How do you get a small protein to grip a surface where greasy side chains sit right beside charged ones? The hydrophobic groups need covering, while any polar group that gets buried needs a partner to replace the water it loses. That was the problem posed by a mostly helical site on an SCP2 domain-containing protein from Alphaproteobacteria.

Here is the target: MTFEDLSPQQLLSALATYLEKEVSGASPIGAILKFEYPDGGWLVIDGTGSTNRISQKDEDADCVVSLPLETHAQMLRFELDQTTAFREGRMRIKGNIAVALRLAPLISKAFRIPGEDA

And here is the starting design, a 76-residue minibinder: NNEEFKKKLMKIMAKAFEKLLEAIDDKATEEQKAEIVYAFFKFQDEMRKAKNEEEAERIFEDSLKRLEELAIKYLN

Here is the predicted structure of the unmutated complex.
């Protein structure tokens, strides 16, 4: 099974779980970062408290990154370069762009669905 | 460890690019901000692929040079 076999809702839930694992123990990003997906759904990293918290609610954010859900999954699997997605117009960033730069240092492991890695 | 070393370098570079974006604030056009964001994404893409600390240091140094070029271009 690959991430491409998942329904959009299943993929969104898997990404939320993955991001929680990557950011919950890290220093808070000091702002609210929202990922907005054209097929519907959101992932919000609220780093305004003592920890980074993940939600799937549409909230106001300091920075909004818009991209297809599958594109985001490919990027987080390290299978699609950020420069490629940005250059091709598949990813747009609005608001306080500096906030978007705070996530990458927190990500160390590639996104994998349960049972995918040997 | 290579992964911890790369993570540290990425954090430092993120702060440096953040300072540039803050310094140009509302003075920058969307094209100028996009150029800065692209440079940072290129650094991250390359750093992720770095195989050892020596390569990671070289990528970091190249990105610092690029950051300096952008600062001169947009703050002078």
């Amino acid at each position: 099974m690959t991430f491409e076999d998942l329904s959009p809702q299943q993929l969104l839930s898997a990404l939320a779980t993955y991001l929680e694992k990557e950011v919950s123990g890290a220093s808070p990003i000091g702002a609210i970062l929202k990922f907005e997906y054209p097929d519907g759904g959101w992932l919000v990293i609220d780093g305004t408290g003592s920890t980074n918290r993940i939600s799937q609610k549409d909230e106001d954010a300091d920075c909004v990154v818009s991209l297809p859900l599958e594109t985001h999954a490919q990027m987080l699997r390290f299978e699609l370069d950020q420069t490629t997605a940005f250059r091709e117009g598949r990813m747009r960033i609005k608001g306080n762009i500096a906030v978007a730069l705070r996530l990458a240092p927190l990500i160390s492991k590639a996104f994998r669905i349960p049972g995918e890695d040997a | 460890n290579n992964e911890e070393f790369k993570k540290k370098l990425m954090k430092i570079m993120a702060k440096a690019f953040e300072k540039l974006l803050e310094a140009i604030d509302d003075k920058a056009t969307e094209e100028q901000k996009a150029e800065i964001v692209y440079a940072f994404f290129k650094f991250q893409d390359e750093m992720r692929k770095a195989k050892n600390e020596e390569e990671a240091e070289r990528i970091f140094e190249d990105s610092l040079k690029r950051l300096e070029e952008l600062a001169i271009k947009y703050l002078n």

All structures and outcomes here were computed rather than measured, so real binding may differ. The binder faced the site with its first and second helices. Each step mutated the best design so far, which I'll call the parent.

Let's begin with Glu22Asp, in the binder's first helix, which made no appreciable difference in silico. The mutation kept the charge and shortened the side chain, and neither acid made a lasting contact with the target. The parent stayed as it was.

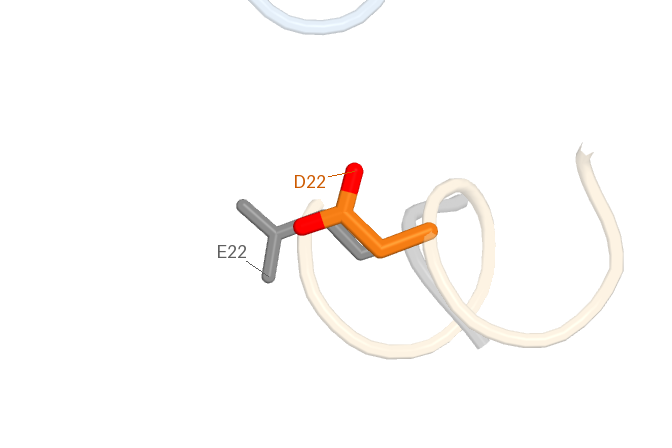
Glu22Asp, with the old side chain in gray and the new in orange; target residues, blue in close-ups, are too distant to appear here. Each close-up shows one of several predicted models, with close polar atoms joined by dashes; some don't hold up in repeat predictions, and the text doesn't count them.

With Val37Thr, in the second helix, the predicted effect was also neutral, and valine stayed. Both side chains rested against the target's Phe86. Threonine has nearly the same branched shape as valine, which probably let it fill the space despite its hydroxyl.

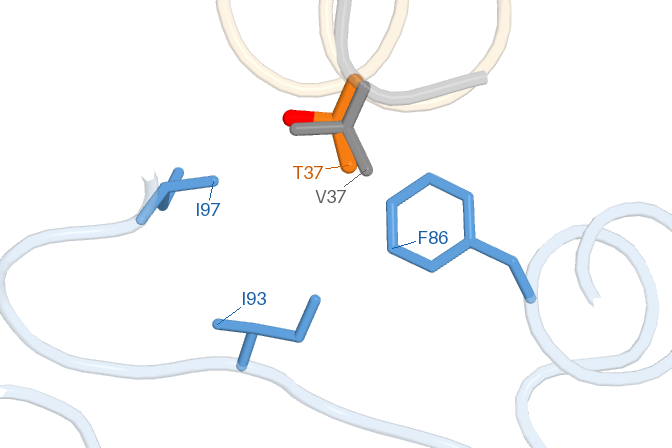
Val37Thr, with target residues Phe86, Ile93 and Ile97.

The next step paired Glu3Thr with Lys49Leu, and it underperformed in silico. Position 3 had no persistent target contact either way. Lys49, in the second helix, had formed a salt bridge with the target's Asp81, and leucine put nothing in its place. That loss was the likelier cause, although neither mutation was tried alone. Both were dropped.

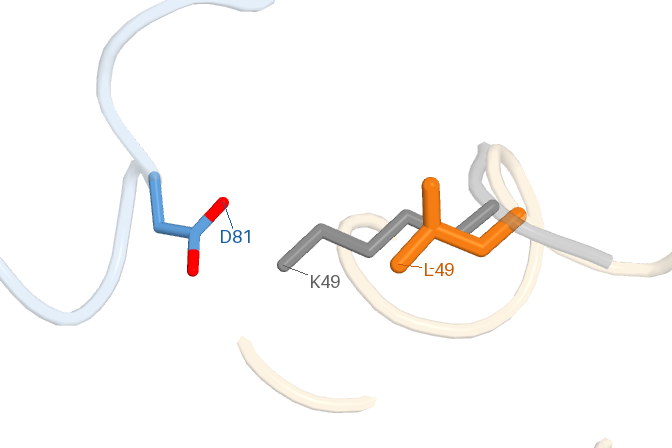
Lys49Leu, with the target's Asp81.

Then came Met10Arg with Ile36Val, and the modelled interface improved. Met10, in the first helix, had lain against the target's Ala104 and Pro105, whereas arginine only grazed Pro105 and Ile107. Position 36 held no steady contact before or after. Elsewhere, the binder's Glu18 gained packing against target Leu101, and its Phe41 against target Thr83. Perhaps the helices settled more snugly, but I can't credit either mutation separately. Both went into the new parent.

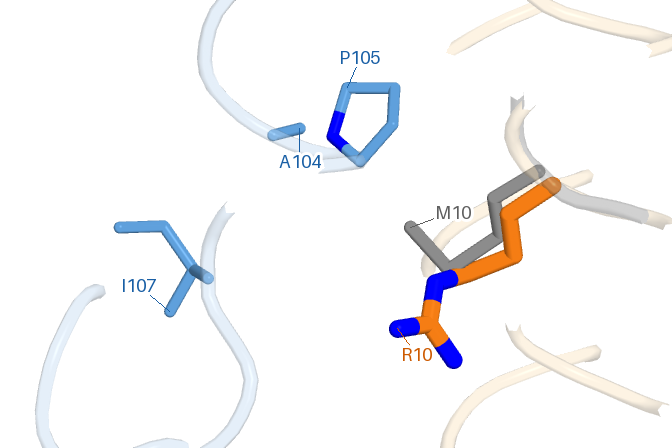
Met10Arg, with target residues Ala104, Pro105 and Ile107.

Leu21Ile, in the first helix, left the prediction about level and was not kept. Leucine had touched the target's Ile97, Ala98 and Leu101, and its isomer no longer reached Leu101. A hydrogen bond in the parent, from binder Lys7 to target Ser108, also disappeared. Remember that this bond could go at little apparent cost.

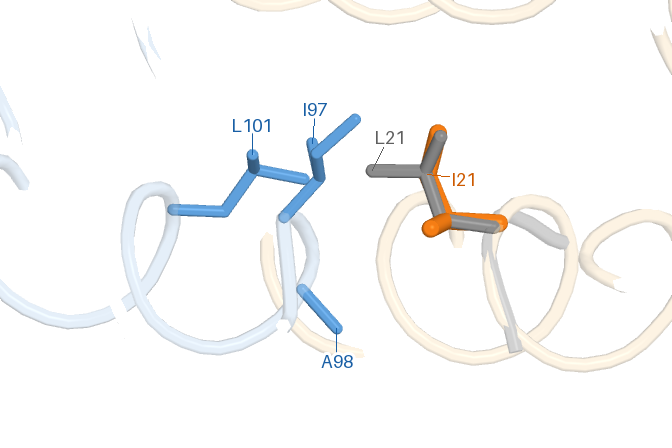
Leu21Ile, with target residues Ile97, Ala98 and Leu101.

Ala14Met together with Asp45Leu was predicted to weaken binding severely. Asp45, in the second helix, had hydrogen-bonded to both the backbone and the side chains of the target's Gln82 and Thr83. A leucine side chain cannot do that, and this one lay against target Phe78 instead. Met14 packed against target Leu101 and Pro105, which alanine had only brushed, but binder Glu18 lost its packing with Leu101 and Arg102, and the Lys7 bond went too. I suspect the aspartate's lost hydrogen bonds, though either mutation could have contributed.

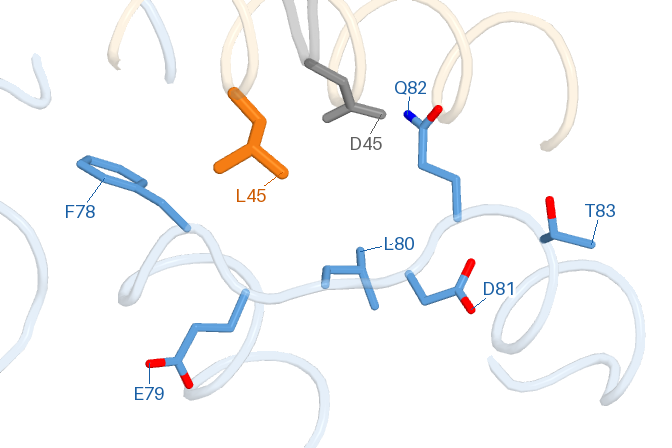
Asp45Leu, with the target's stretch from Phe78 to Thr83.

Glu18Met with Asp45Glu underperformed in silico by a wide margin. Met18 still touched the target's Ala98 and Arg102, but gave up Leu101 and the salt bridge to Arg102. Glu45 retained the backbone hydrogen bonds and the bond to target Thr83, yet lost its hold on the Gln82 side chain. The Lys7 bond and binder Phe41's contact with Thr83 also vanished. The paired change clouded things, but position 45 may have needed the aspartate's length as well as its charge.

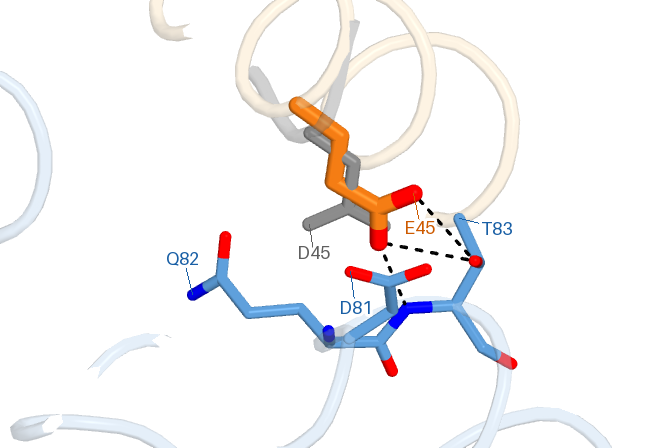
Asp45Glu, with target residues Asp81, Gln82 and Thr83.

For Arg10Tyr with Asp45His, the predicted effect was strongly negative. The binder could no longer be placed reliably on the target, so I have no new contacts to describe. Histidine would be a poor substitute for a compact carboxylate, but the tyrosine may have shared the blame. None of these pairs was carried forward.

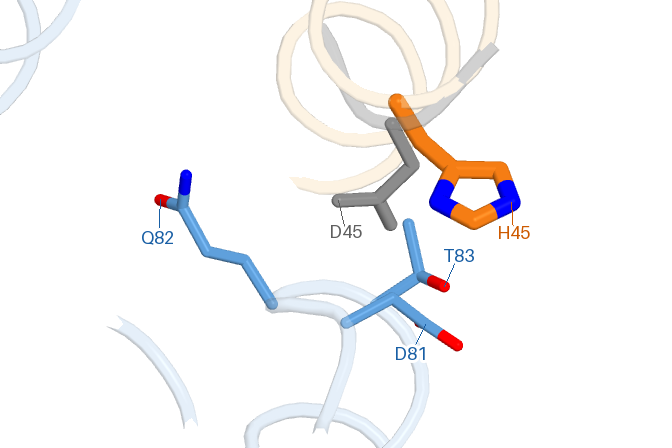
Asp45His, with target residues Asp81, Gln82 and Thr83.

Next was Val37Asn, and the modelled interface deteriorated sharply. Asparagine left the target's Phe86 and touched Ile97, while the Lys7 bond and binder Glu18's contact with Leu101 were lost. Since threonine had been tolerated here, polarity alone was an unlikely explanation. The spot seemed to suit a compact side chain branched close to the backbone, and valine remained.

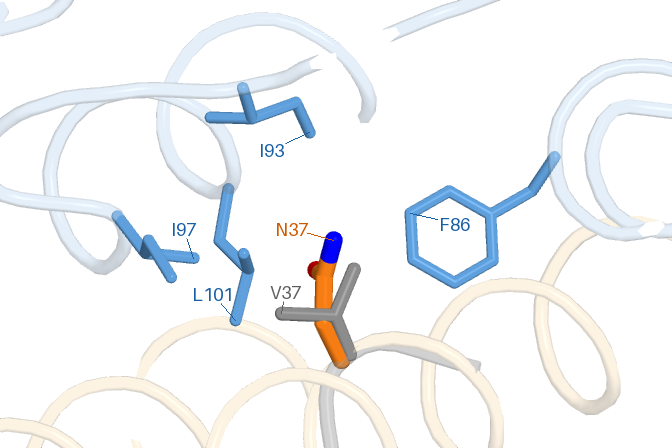
Val37Asn, with target residues Phe86, Ile93, Ile97 and Leu101.

Ala14Trp, in the first helix, was predicted to weaken binding and was discarded. Tryptophan packed against the target's Leu101, Arg102 and Pro105 and hydrogen-bonded to the Leu101 backbone. Binder Val37 and Phe40 even picked up Ile97 and Ala104, respectively. But binder Glu18 lost Leu101, Phe41 lost Thr83, and the Lys7 bond broke. The large ring may have made its own contacts by shifting everything around it.

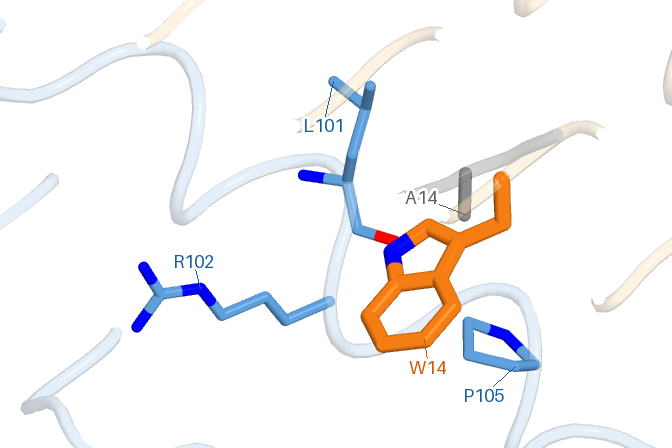
Ala14Trp, with target residues Leu101, Arg102 and Pro105.

Ala34Asn, in the second helix, performed much like the parent in silico and did not replace it. Both residues leaned on the target's Phe86, and the amide found no new partner.

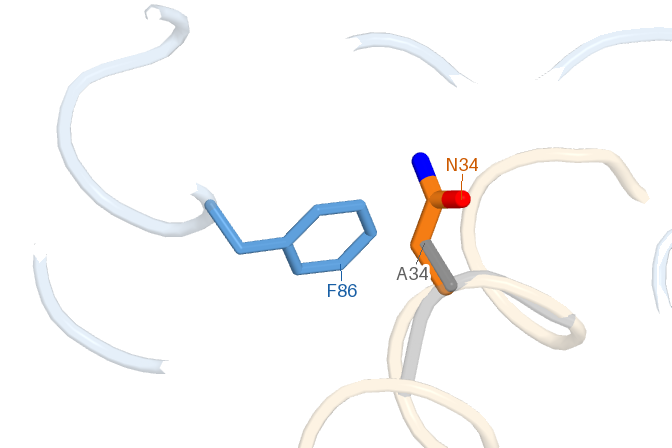
Ala34Asn, with the target's Phe86.

The predicted effect of Glu18Phe was negative, so the parent stood. In the first helix, the ring stayed against the target's Ala98 and Arg102, but without the salt bridge or the Leu101 contact. Binder Val37 gained Ile97, and the Lys7 bond was lost. This step changed charge and bulk at once, so by itself it could not say which mattered.

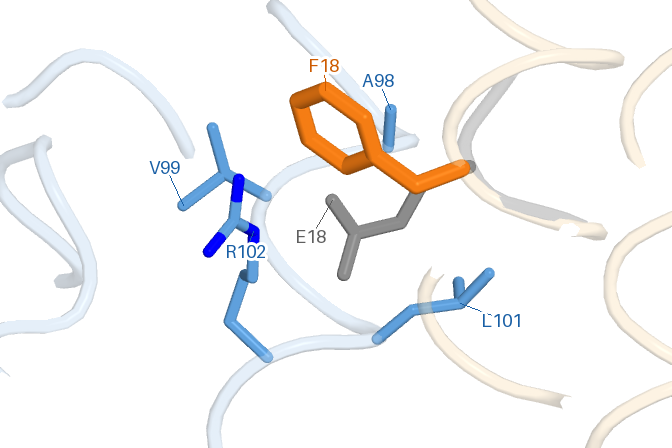
Glu18Phe, with target residues Ala98, Val99, Leu101 and Arg102.

When Phe40Val was combined with Asp45Arg, the modelled interface deteriorated drastically, and the pair was rejected. No dependable binding arrangement emerged. In the parent, Phe40 had covered the target's Leu101, which valine might not reach. Arginine might have looked attractive beside the target's Asp81, but it cannot accept hydrogen bonds as aspartate did. Either mutation, or both, could have been responsible.

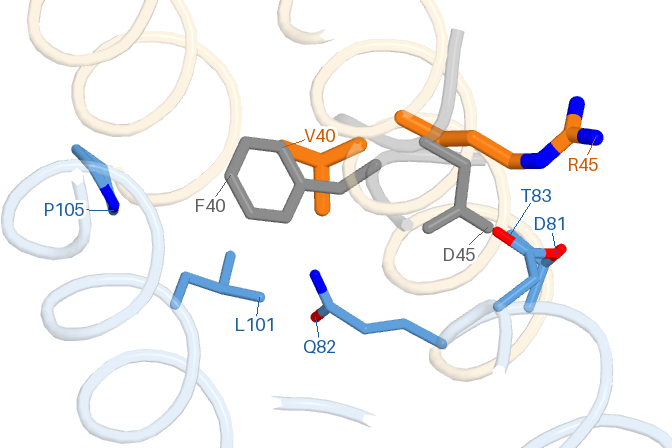
Asp45Arg and Phe40Val, with target residues Asp81, Gln82, Thr83, Leu101 and Pro105.

Gln32Glu left predicted binding essentially unchanged and was not adopted. This second-helix position made no sustained contact in either form, so the added charge presumably faced solvent.

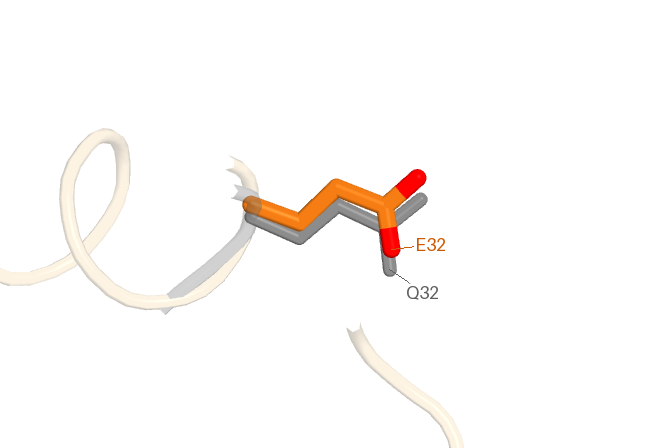
Gln32Glu, with no target residue near enough to be drawn.

Ala34Arg came out about even with the parent in silico, and alanine stayed. Like alanine and asparagine, arginine rested on the target's Phe86. That suggested a position at the rim, with room for a long side chain to extend outward.

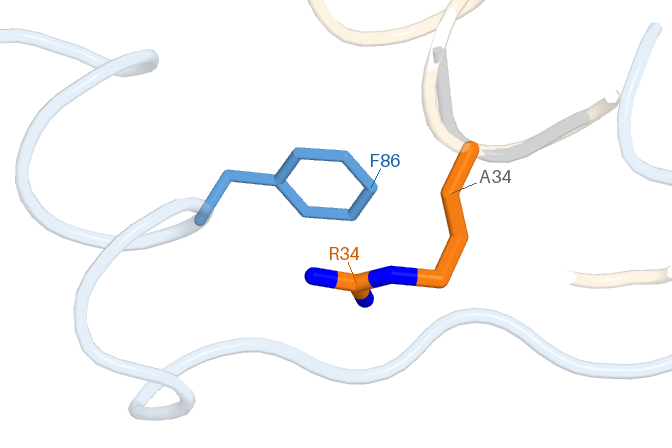
Ala34Arg, with the target's Phe86.

For Tyr38Phe, in the second helix, the predicted effect was negligible, and tyrosine was retained. Removing the hydroxyl cost a hydrogen bond to the target's Arg87, and the Lys7 bond went as well. The ring still lay against target Thr83 and Phe86, so packing appeared to be this residue's main contribution.

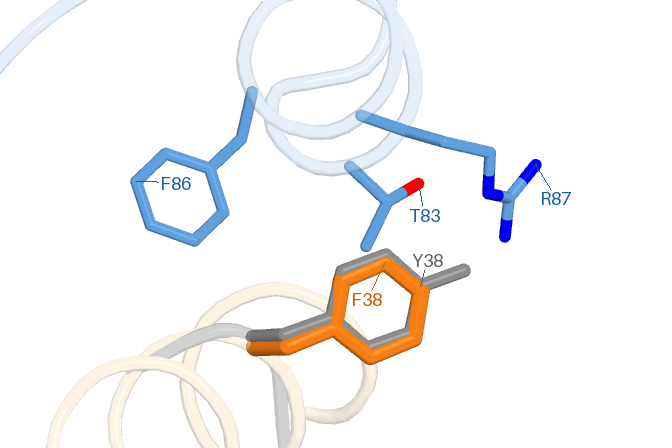
Tyr38Phe, with target residues Thr83, Phe86 and Arg87.

Glu18Ala outperformed the parent in silico and took its place. Alanine kept only the contact with target Ala98, giving up Leu101 and Arg102, salt bridge included. Meanwhile, binder Lys11 came to rest on target Pro105, and Phe40 on Ala104. So the glutamate's salt bridge was dispensable, and phenylalanine's trouble had more likely been bulk. A small residue may have let the helices sit closer to the target.

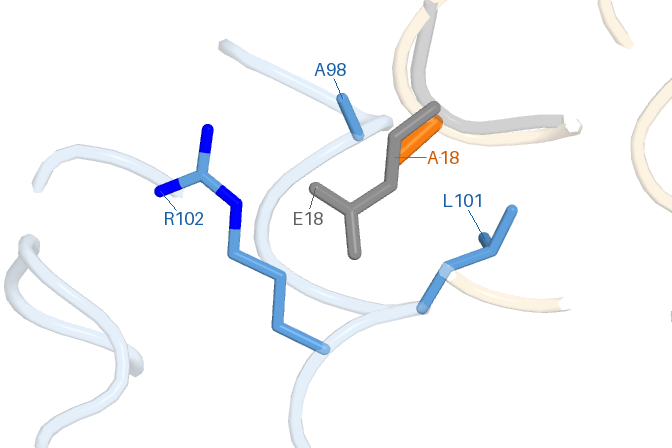
Glu18Ala, with target residues Ala98, Leu101 and Arg102.

That design, carrying Met10Arg, Glu18Ala and Ile36Val, was the best overall: NNEEFKKKLRKIMAKAFAKLLEAIDDKATEEQKAEVVYAFFKFQDEMRKAKNEEEAERIFEDSLKRLEELAIKYLN

It outperformed the starting design in silico, and its interface was modelled with confidence. In that model, binder Arg10 hydrogen-bonded to the backbone of target Ala104 and Ile107. The binder's Glu22, idle when we began, now touched Ala98 and supplied the salt bridge to Arg102.

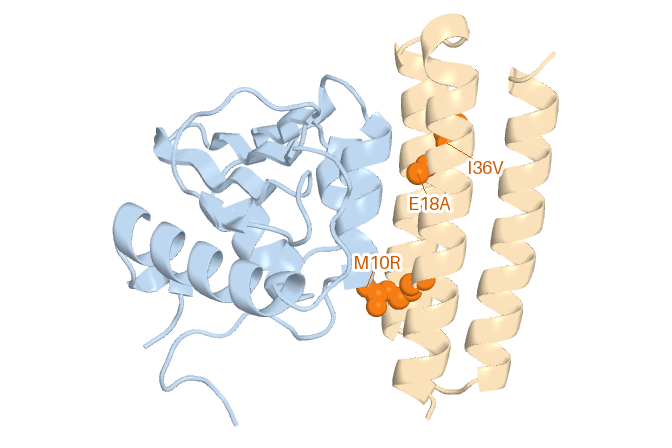
The final complex, with the target in pale blue, the binder in pale orange, and the side chains from Met10Arg, Glu18Ala and Ile36Val as orange spheres.

So what does this target want? The predictions favored a hydrophobic core, with binder Val37, Tyr38 and Phe41 around the target's Phe86, and binder Leu21 and Phe40 against its Leu101. They favored a compact branched side chain at 37, accepted either tyrosine or phenylalanine at 38, and allowed variety at 34. Phe41, which also reached target Met91 and Ile93, was never varied. Beside that core, they favored aspartate at 45, bonded to the target's Gln82 and Thr83: every replacement fared far worse, though always alongside another mutation. Positive charge near the target's Asp81, from binder Arg48 and Lys49, also looked worth keeping, as did Arg10's reach to the target backbone. And they argued against asparagine at 37 and against bulky rings at 14 and 18, where a simple alanine gave the better modelled fit.